Edits to a nanobody directed at a C4-type zinc ribbon domain-containing protein

The starting design was a nanobody that sat against a C4-type zinc ribbon domain-containing protein through all three CDR loops and part of its framework. All structures and outcomes described here were computed, and experiments might show something different. Residues are numbered sequentially along each chain, not by an antibody scheme.

Target sequence: MDPILEILIALGDIDAMIRDAESPEYKELGLTEDEDPIEKLKKLREECASKLPPNILKRYEKLKKKYGRGIAPVVGGICTNCFIHLPTSLVTRPDKNKKLETCPNCGIYVYWTK

Starting design: ELQLVESGGGLVQAGGSLTVSCAASGFTSSIDRMGWSRQAPGKERELVAAISYGGIANYADTVKGRFTISRDNAKNTLYLQMNSLKPEDTAMYYCAAHTRSFIRGKVINEPYWGQGTQVTVSG

Folding the sequences together gives this model.
């Protein structure tokens, strides 16, 4: 996996965890058991974001402002940001996750899941 | 498991309005992004609109200014208000959802689709 892509995925996961920890529906799952757990997540976010090239972080933040998230998984050939099945030429590529990629339909950063 | 059920489709005259809705049931606790796609006969499925958990909405250029997506997170229901309908809006409209959860230290990502609701615009 591309090292920058790994950092982007981690940043996406941290941002999702922060949103979940702030949600009333998710507090019952124990993510808020520690004193000040959201602050710990925000600190981890700062450390993670600092590892990205500035241009990539800037694009991630722009996408997050536009869509509510900066990176999305592709599951079963479907972009989970725009819900469109990606072209077969992309879905069948042998070099998935070896470079930074964006969805051709919505432009979000993507990573491939099994 | 998550189930998505669309309703509210039907026949409407050009210039008219229609609201379609999508009720989510089952494992709803981690619904993140939701959206509407559509597919007309002989055409590829296309994005209509999508909305984040926090209410940030995005639209296809072909529907901007005419369609409004919204969601009620407490009811796990997605809406699409369609105004100024045109014959080219005729399609099967599909509800979609992406769930994202952290269970036992693992990230779980799953997409879901409804069966669709038909919207027919006569003109």

In the binder's CDR1, Asp32 formed salt bridges with target Arg19 and Arg69, while Arg33 hydrogen-bonded to target Tyr67 and Asn81. CDR2 lay against target Arg19 and Tyr67. In CDR3, His98 hydrogen-bonded to target Arg69, and Arg100 paired with target Asp13. CDR3 and framework Trp113 also covered a largely nonpolar target surface made of Pro73, Val75, Ile78, Thr80 and Phe83. Each design was compared with the parent sequence, meaning the best one up to that point.

The first design had serine in place of Tyr53 and aspartate in place of Asn109, and it scored level with the parent sequence. Tyr53 had rested on target Arg19 and hydrogen-bonded to target Glu25, whereas serine only grazed Arg19. Residue 109 stayed against target Pro73, and binder Arg100 gained a hydrogen bond to target Tyr111, possibly offsetting the loss. Neither edit was kept.

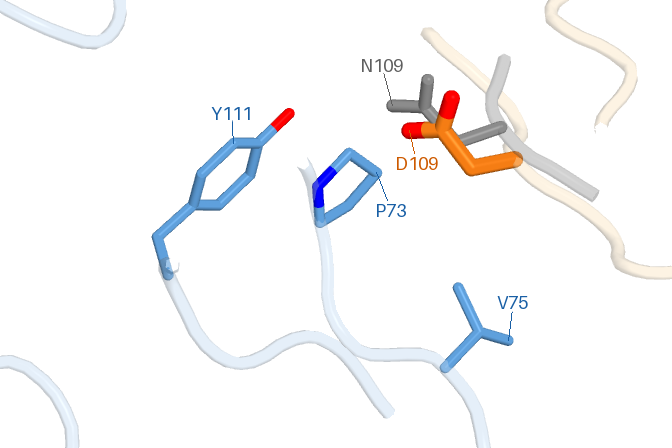
Aspartate (orange) in place of Asn109 (gray), with target Pro73, Val75 and Tyr111 in blue. In every panel, a dashed line is a polar contact in that particular model; only those that persist from model to model count as bonds in the text.

With arginine in place of Asn58 and isoleucine in place of Arg100, predicted affinity fell sharply. Asn58 had touched target Tyr67 and hydrogen-bonded to the backbone of target Lys66. The variant could not be placed reliably, so its contacts were unknown. Plausible costs were a new positive charge near Lys66 and the loss of the salt bridge to target Asp13, which isoleucine cannot form.

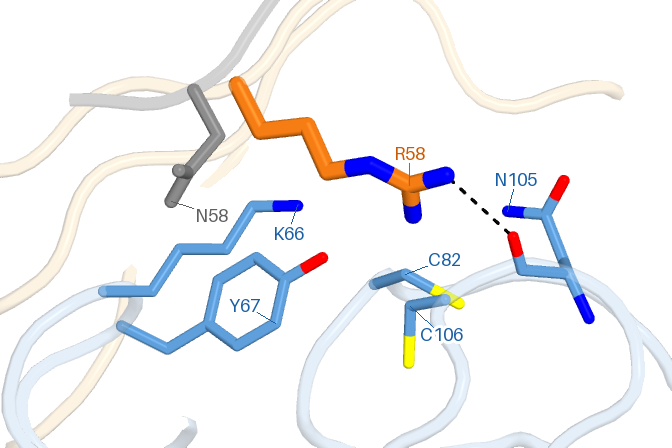
Arginine in place of Asn58, near target Lys66, Tyr67 and Cys82.

Leucine in place of Phe102, together with aspartate in place of Asn109, came out far behind in the prediction. The phenyl ring had lain along target Asp13, Ala16 and Met17, but leucine only brushed Met17. Asp109 kept the contact with target Pro73, while binder Asp32 lost its salt bridge to target Arg69. Since the first design had tolerated Asp109, the missing ring was the likelier cause in this parent sequence.

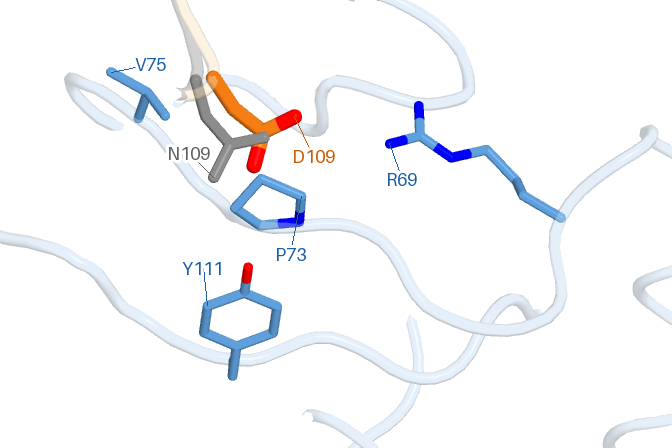
Aspartate in place of Asn109, with target Arg69, Pro73, Val75 and Tyr111.

A design with histidine in place of Arg33 and tyrosine in place of His98 scored far below the parent sequence. Both original residues had touched target Phe83 while forming hydrogen bonds nearby. No dependable arrangement emerged for the variant, but histidine may have been too short to replace arginine's bonds, and tyrosine too large for the space by target Pro73 and Thr80.

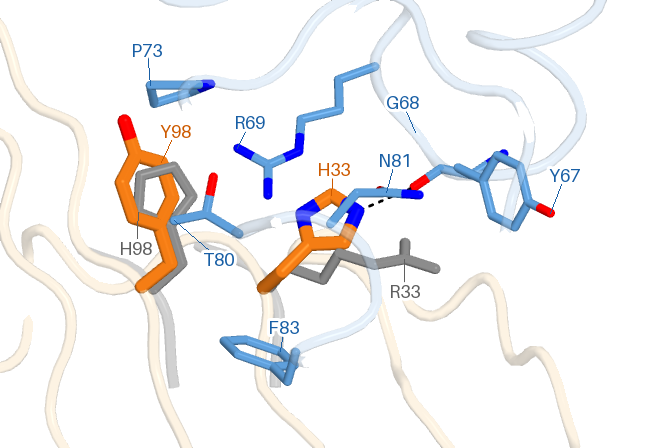
Histidine in place of Arg33 and tyrosine in place of His98, among target Tyr67, Arg69, Asn81 and Phe83.

Glutamine in place of Asp32 and alanine in place of Ser101 were together predicted to be helpful, and both entered the parent sequence. Gln32 traded the aspartate's salt bridges for a hydrogen bond to target Arg19, and residue 101 had no lasting contact in either form. Binder Ser52 gained a hydrogen bond to the backbone of target Tyr67, while binder Tyr53 lost its bond to target Glu25. These exchanges did not clearly explain the gain.

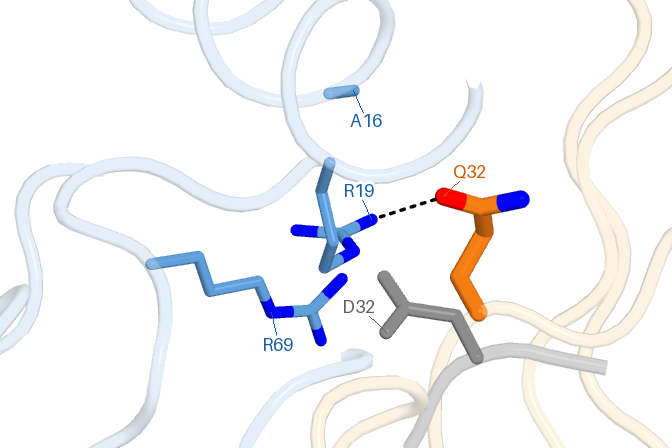
Glutamine in place of Asp32, beside target Ala16, Arg19 and Arg69.

The next design put aspartate in place of Asn109 and valine in place of Pro111; predicted affinity rose, and both edits were carried forward. As in the parent sequence, residue 109 lay on target Pro73 and residue 111 on target Val75 and Ile78. Binder Asn58 regained its bond to target Lys66, and binder Ser52 lost its bond to target Tyr67. Valine may have fitted the nonpolar patch better than the rigid proline, though its effect was not isolated.

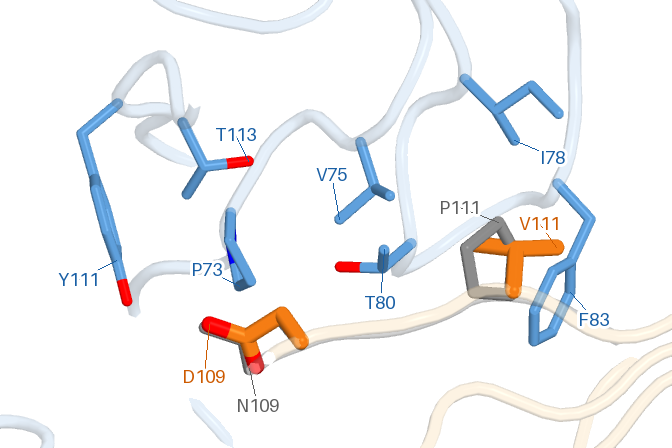
Aspartate in place of Asn109 and valine in place of Pro111, with target Pro73, Val75 and Ile78.

Proline in place of Arg33, with leucine in place of Val111, was predicted to be very harmful. Proline still touched target Arg69, Asn81 and Phe83 but made none of arginine's hydrogen bonds. Leucine kept valine's contacts and also reached Phe83. The binder shifted, and its Ile56 and Asn58 lost contacts with target Tyr67 and Lys66, respectively, suggesting that Arg33 had helped hold it in position.

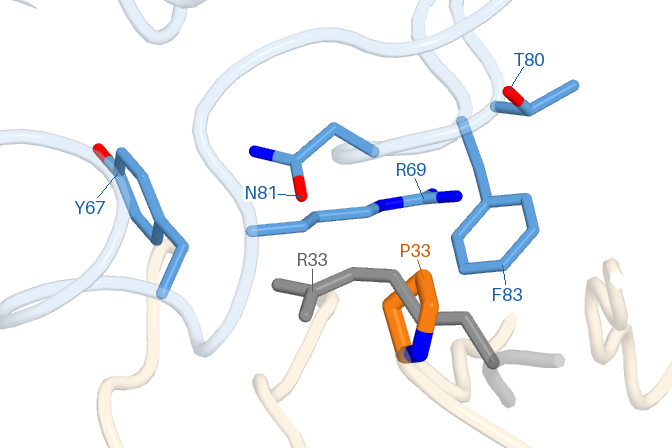
Proline in place of Arg33, with target Tyr67, Arg69, Asn81 and Phe83.

With isoleucine in place of Ala96 and phenylalanine in place of Arg100, the design scored far below the parent sequence. Its position on the target was too uncertain to assign contacts. Ala96 had sat against target Phe83, where a branched side chain may not have had room. Phenylalanine could reproduce neither Arg100's salt bridge to target Asp13 nor its hydrogen bond to target Tyr111.

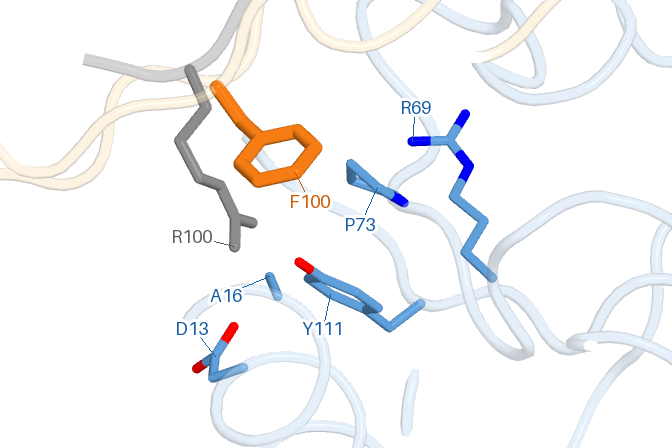
Phenylalanine in place of Arg100, laid onto the earlier design's pose near target Asp13, Ala16 and Tyr111.

Leucine in place of Phe102 and aspartate in place of Glu110 were predicted to be harmless, though they were not adopted. Residue 110 only skimmed target Val75 in either form. Phe102 had no stable contact in this parent sequence, nor did leucine, which may explain why an edit that earlier accompanied a large drop was now tolerated.

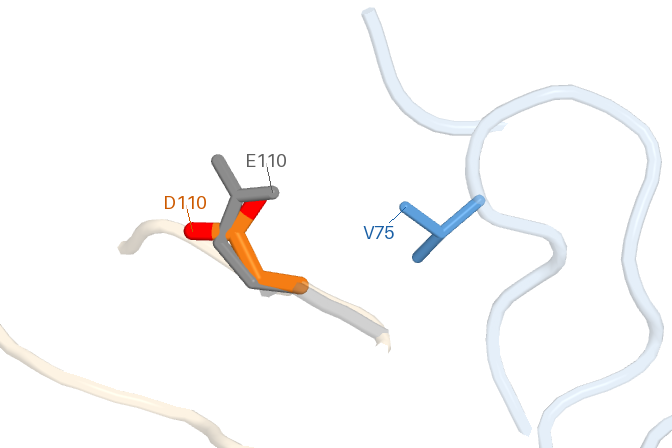
Aspartate in place of Glu110, next to target Val75.

A design carrying tryptophan in place of Arg100 and serine in place of Asp109 came out behind in the prediction. Tryptophan spread over target Asp13, Ala16 and Met17 and hydrogen-bonded to Asp13, but gave up the salt bridge and the bond to target Tyr111. Serine made only glancing contact with target Pro73 and Val75. The added nonpolar contact apparently did not make up for the lost charge pair, the looser fit at Pro73, or both.

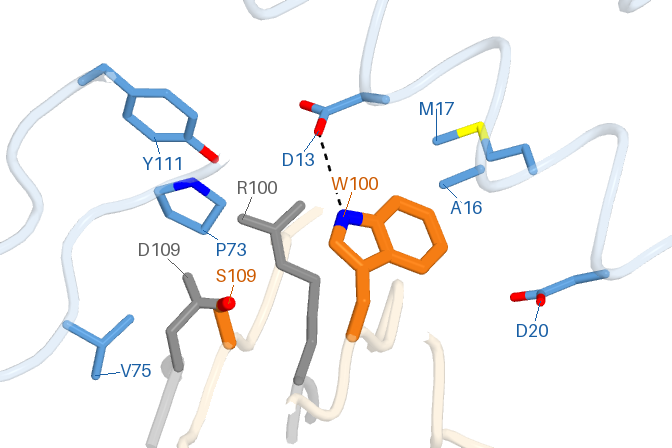
Tryptophan in place of Arg100 and serine in place of Asp109, with target Asp13, Met17, Pro73 and Tyr111.

With glutamate in place of Gln32 and arginine in place of Tyr53, the design scored above the parent sequence and replaced it. By then, Gln32 and Tyr53 had been only just in reach of target Arg69 and Glu25, respectively. Glu32 formed a salt bridge with target Arg19, and Arg53 lay along Arg19, despite their like charges, to pair with target Asp20. Binder Ser52 regained its backbone bond as Asn58 lost its own. Matching both adjacent target charges was a plausible source of the gain.

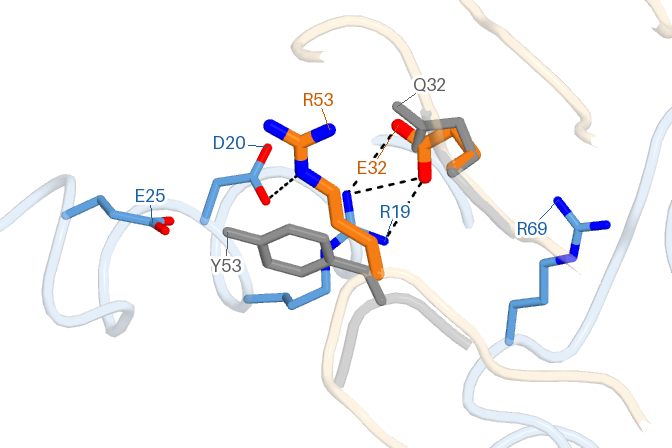
Arginine in place of Tyr53 and glutamate in place of Gln32, with target Arg19, Asp20, Glu25 and Arg69.

Lysine in place of Arg100 and tryptophan in place of Val111 brought a steep fall in predicted affinity. Lysine kept the salt bridge to target Asp13 but not the hydrogen bond to target Tyr111. Tryptophan stayed on target Val75 and Ile78 and added a bond to the Val75 backbone. The contacts hardly explained so large a drop, although charge alone may have been insufficient at position 100, or the indole too bulky at 111.

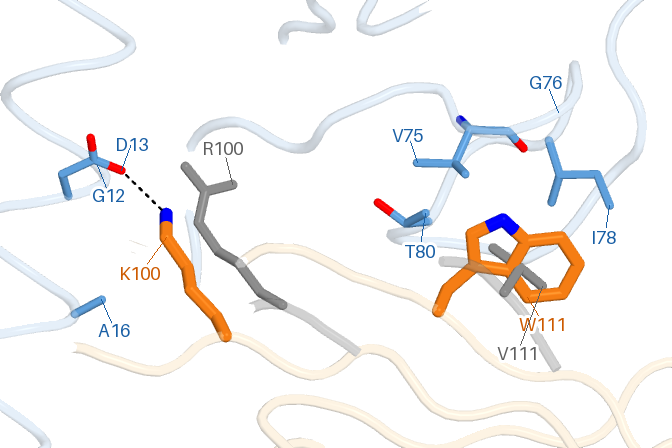
Tryptophan in place of Val111 and lysine in place of Arg100, with target Asp13, Ala16, Val75 and Ile78.

Aspartate in place of Glu32 and proline in place of Val111, both starting residues, came out far behind in the prediction. Aspartate kept the salt bridge to target Arg19 and added one to target Arg69, and proline touched the same residues as valine. Binder Ser52 lost its bond to target Tyr67. These contacts left the size of the drop unexplained, but its direction agreed with the earlier gains in designs that replaced these residues.

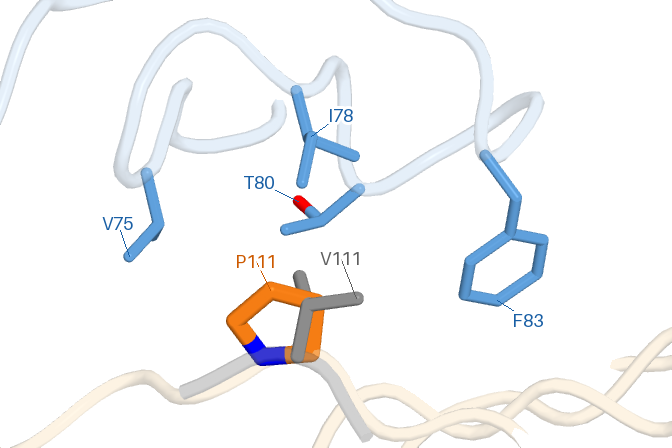
Proline in place of Val111, with target Val75, Ile78, Thr80 and Phe83.

In CDR2, tryptophan in place of Ser52 and tyrosine in place of Gly54 were predicted to be strongly harmful. Tryptophan leaned on target Arg19 and Arg69 but lacked serine's bond to the backbone of target Tyr67. Tyrosine reached target Ser23, where glycine had only grazed Arg19. Binder Glu32 lost its salt bridge, suggesting that the added bulk disturbed the neighbouring polar contacts.

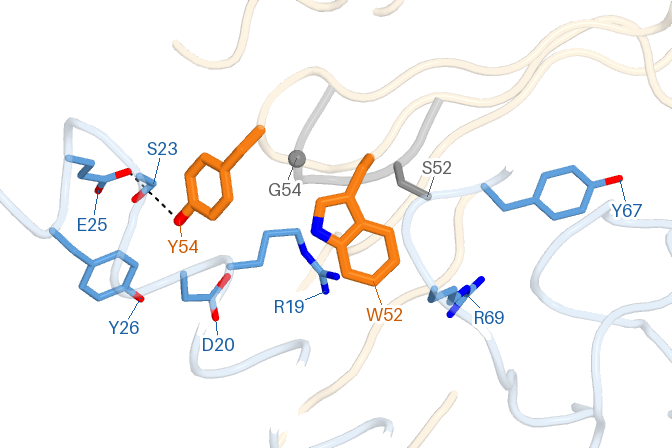
Tryptophan in place of Ser52 and tyrosine in place of Gly54, among target Arg19, Ser23, Tyr67 and Arg69.

Isoleucine in place of Val107 and serine in place of Glu110 left predicted affinity about the same, and the parent sequence was retained. Residue 107 had no persistent contact before or after, and residue 110 remained at the fringe of target Val75, so neither appeared to contribute much.

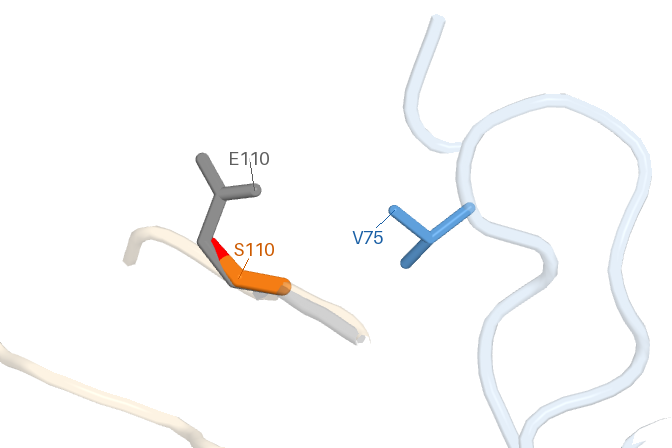
Serine in place of Glu110, next to target Val75.

A design with glycine in place of Arg33 and tyrosine in place of Asp109 scored far below the parent sequence. Of arginine's contacts, glycine retained only a faint touch on target Phe83. Tyrosine extended from target Pro73 to Val75 and Thr113 and hydrogen-bonded to target Tyr111, while binder Arg100 lost its bond to that residue. Removing Arg33 was the likelier cause, given the other designs that lacked it, but Tyr109 could have contributed.

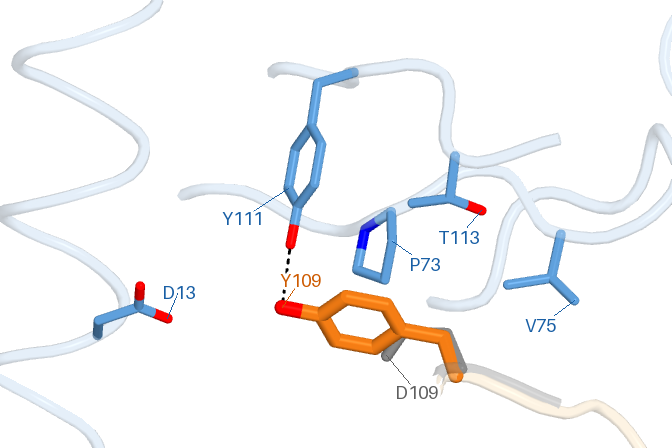
Tyrosine in place of Asp109, with target Pro73, Val75, Tyr111 and Thr113.

With glycine in place of Arg104 and aspartate in place of Glu110, the design scored level with the parent sequence and was not kept. Residue 104 made no regular contact in either form. Asp110 formed a salt bridge with target Lys114, which may have been worth little because that lysine ends the chain and is probably mobile.

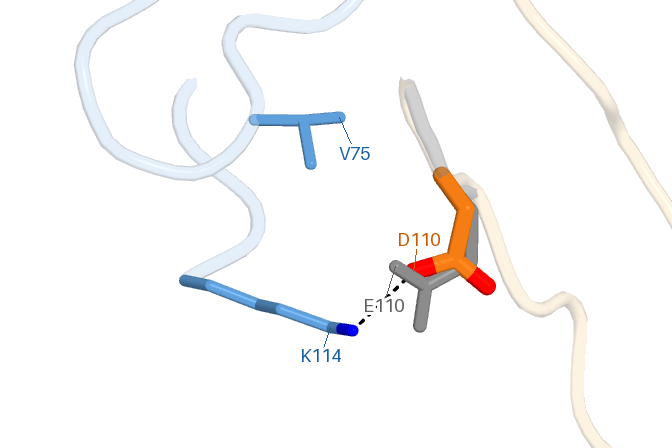
Aspartate in place of Glu110, with target Val75 and Lys114.

The best design overall had glutamate in place of Asp32, arginine in place of Tyr53, alanine in place of Ser101, aspartate in place of Asn109 and valine in place of Pro111. It came out far ahead of the starting design in the prediction, and its interface was modelled with confidence.

Final design: ELQLVESGGGLVQAGGSLTVSCAASGFTSSIERMGWSRQAPGKERELVAAISRGGIANYADTVKGRFTISRDNAKNTLYLQMNSLKPEDTAMYYCAAHTRAFIRGKVIDEVYWGQGTQVTVSG

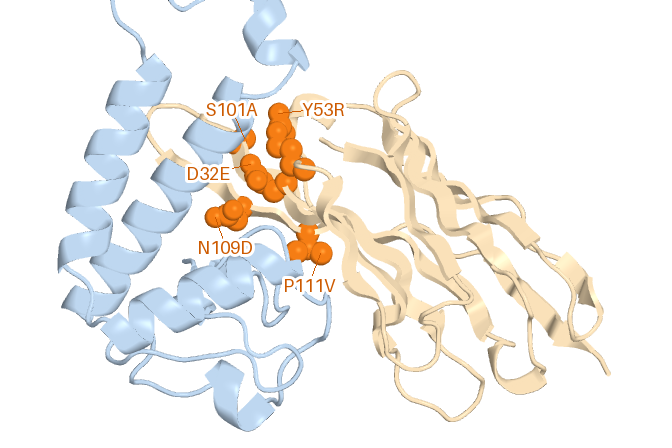
The whole final complex, with the target in pale blue, the binder in pale orange and the side chains that differ from the start as orange spheres.

Because edits came in pairs, the preferences at single positions remained inferences. The predictions favored arginine at binder position 33, hydrogen-bonded to target Tyr67 and Asn81, and arginine at 100, linking target Asp13 and Tyr111. Every design that replaced either scored below its parent sequence, even the one with lysine at 100. They also favored glutamate at 32 with arginine at 53, opposite target Arg19 and Asp20. On the nonpolar surface, the preferred binder had a compact valine at 111 against target Val75 and Ile78 and aspartate at 109 on target Pro73, and it kept Ala96, His98 and Trp113 around target Phe83. Its CDR2 stayed small at 52 and 54, with Ser52, Ile56 and Asn58 meeting target Tyr67.

Binder positions 104, 107 and 110 tolerated the edits tried, as did 102 once it had left the interface. The predictions argued against added bulk at 52, 54, 96, 98 and 111, against arginine at 58, and against trading the polar bonds of Arg33 or Arg100 for nonpolar contact.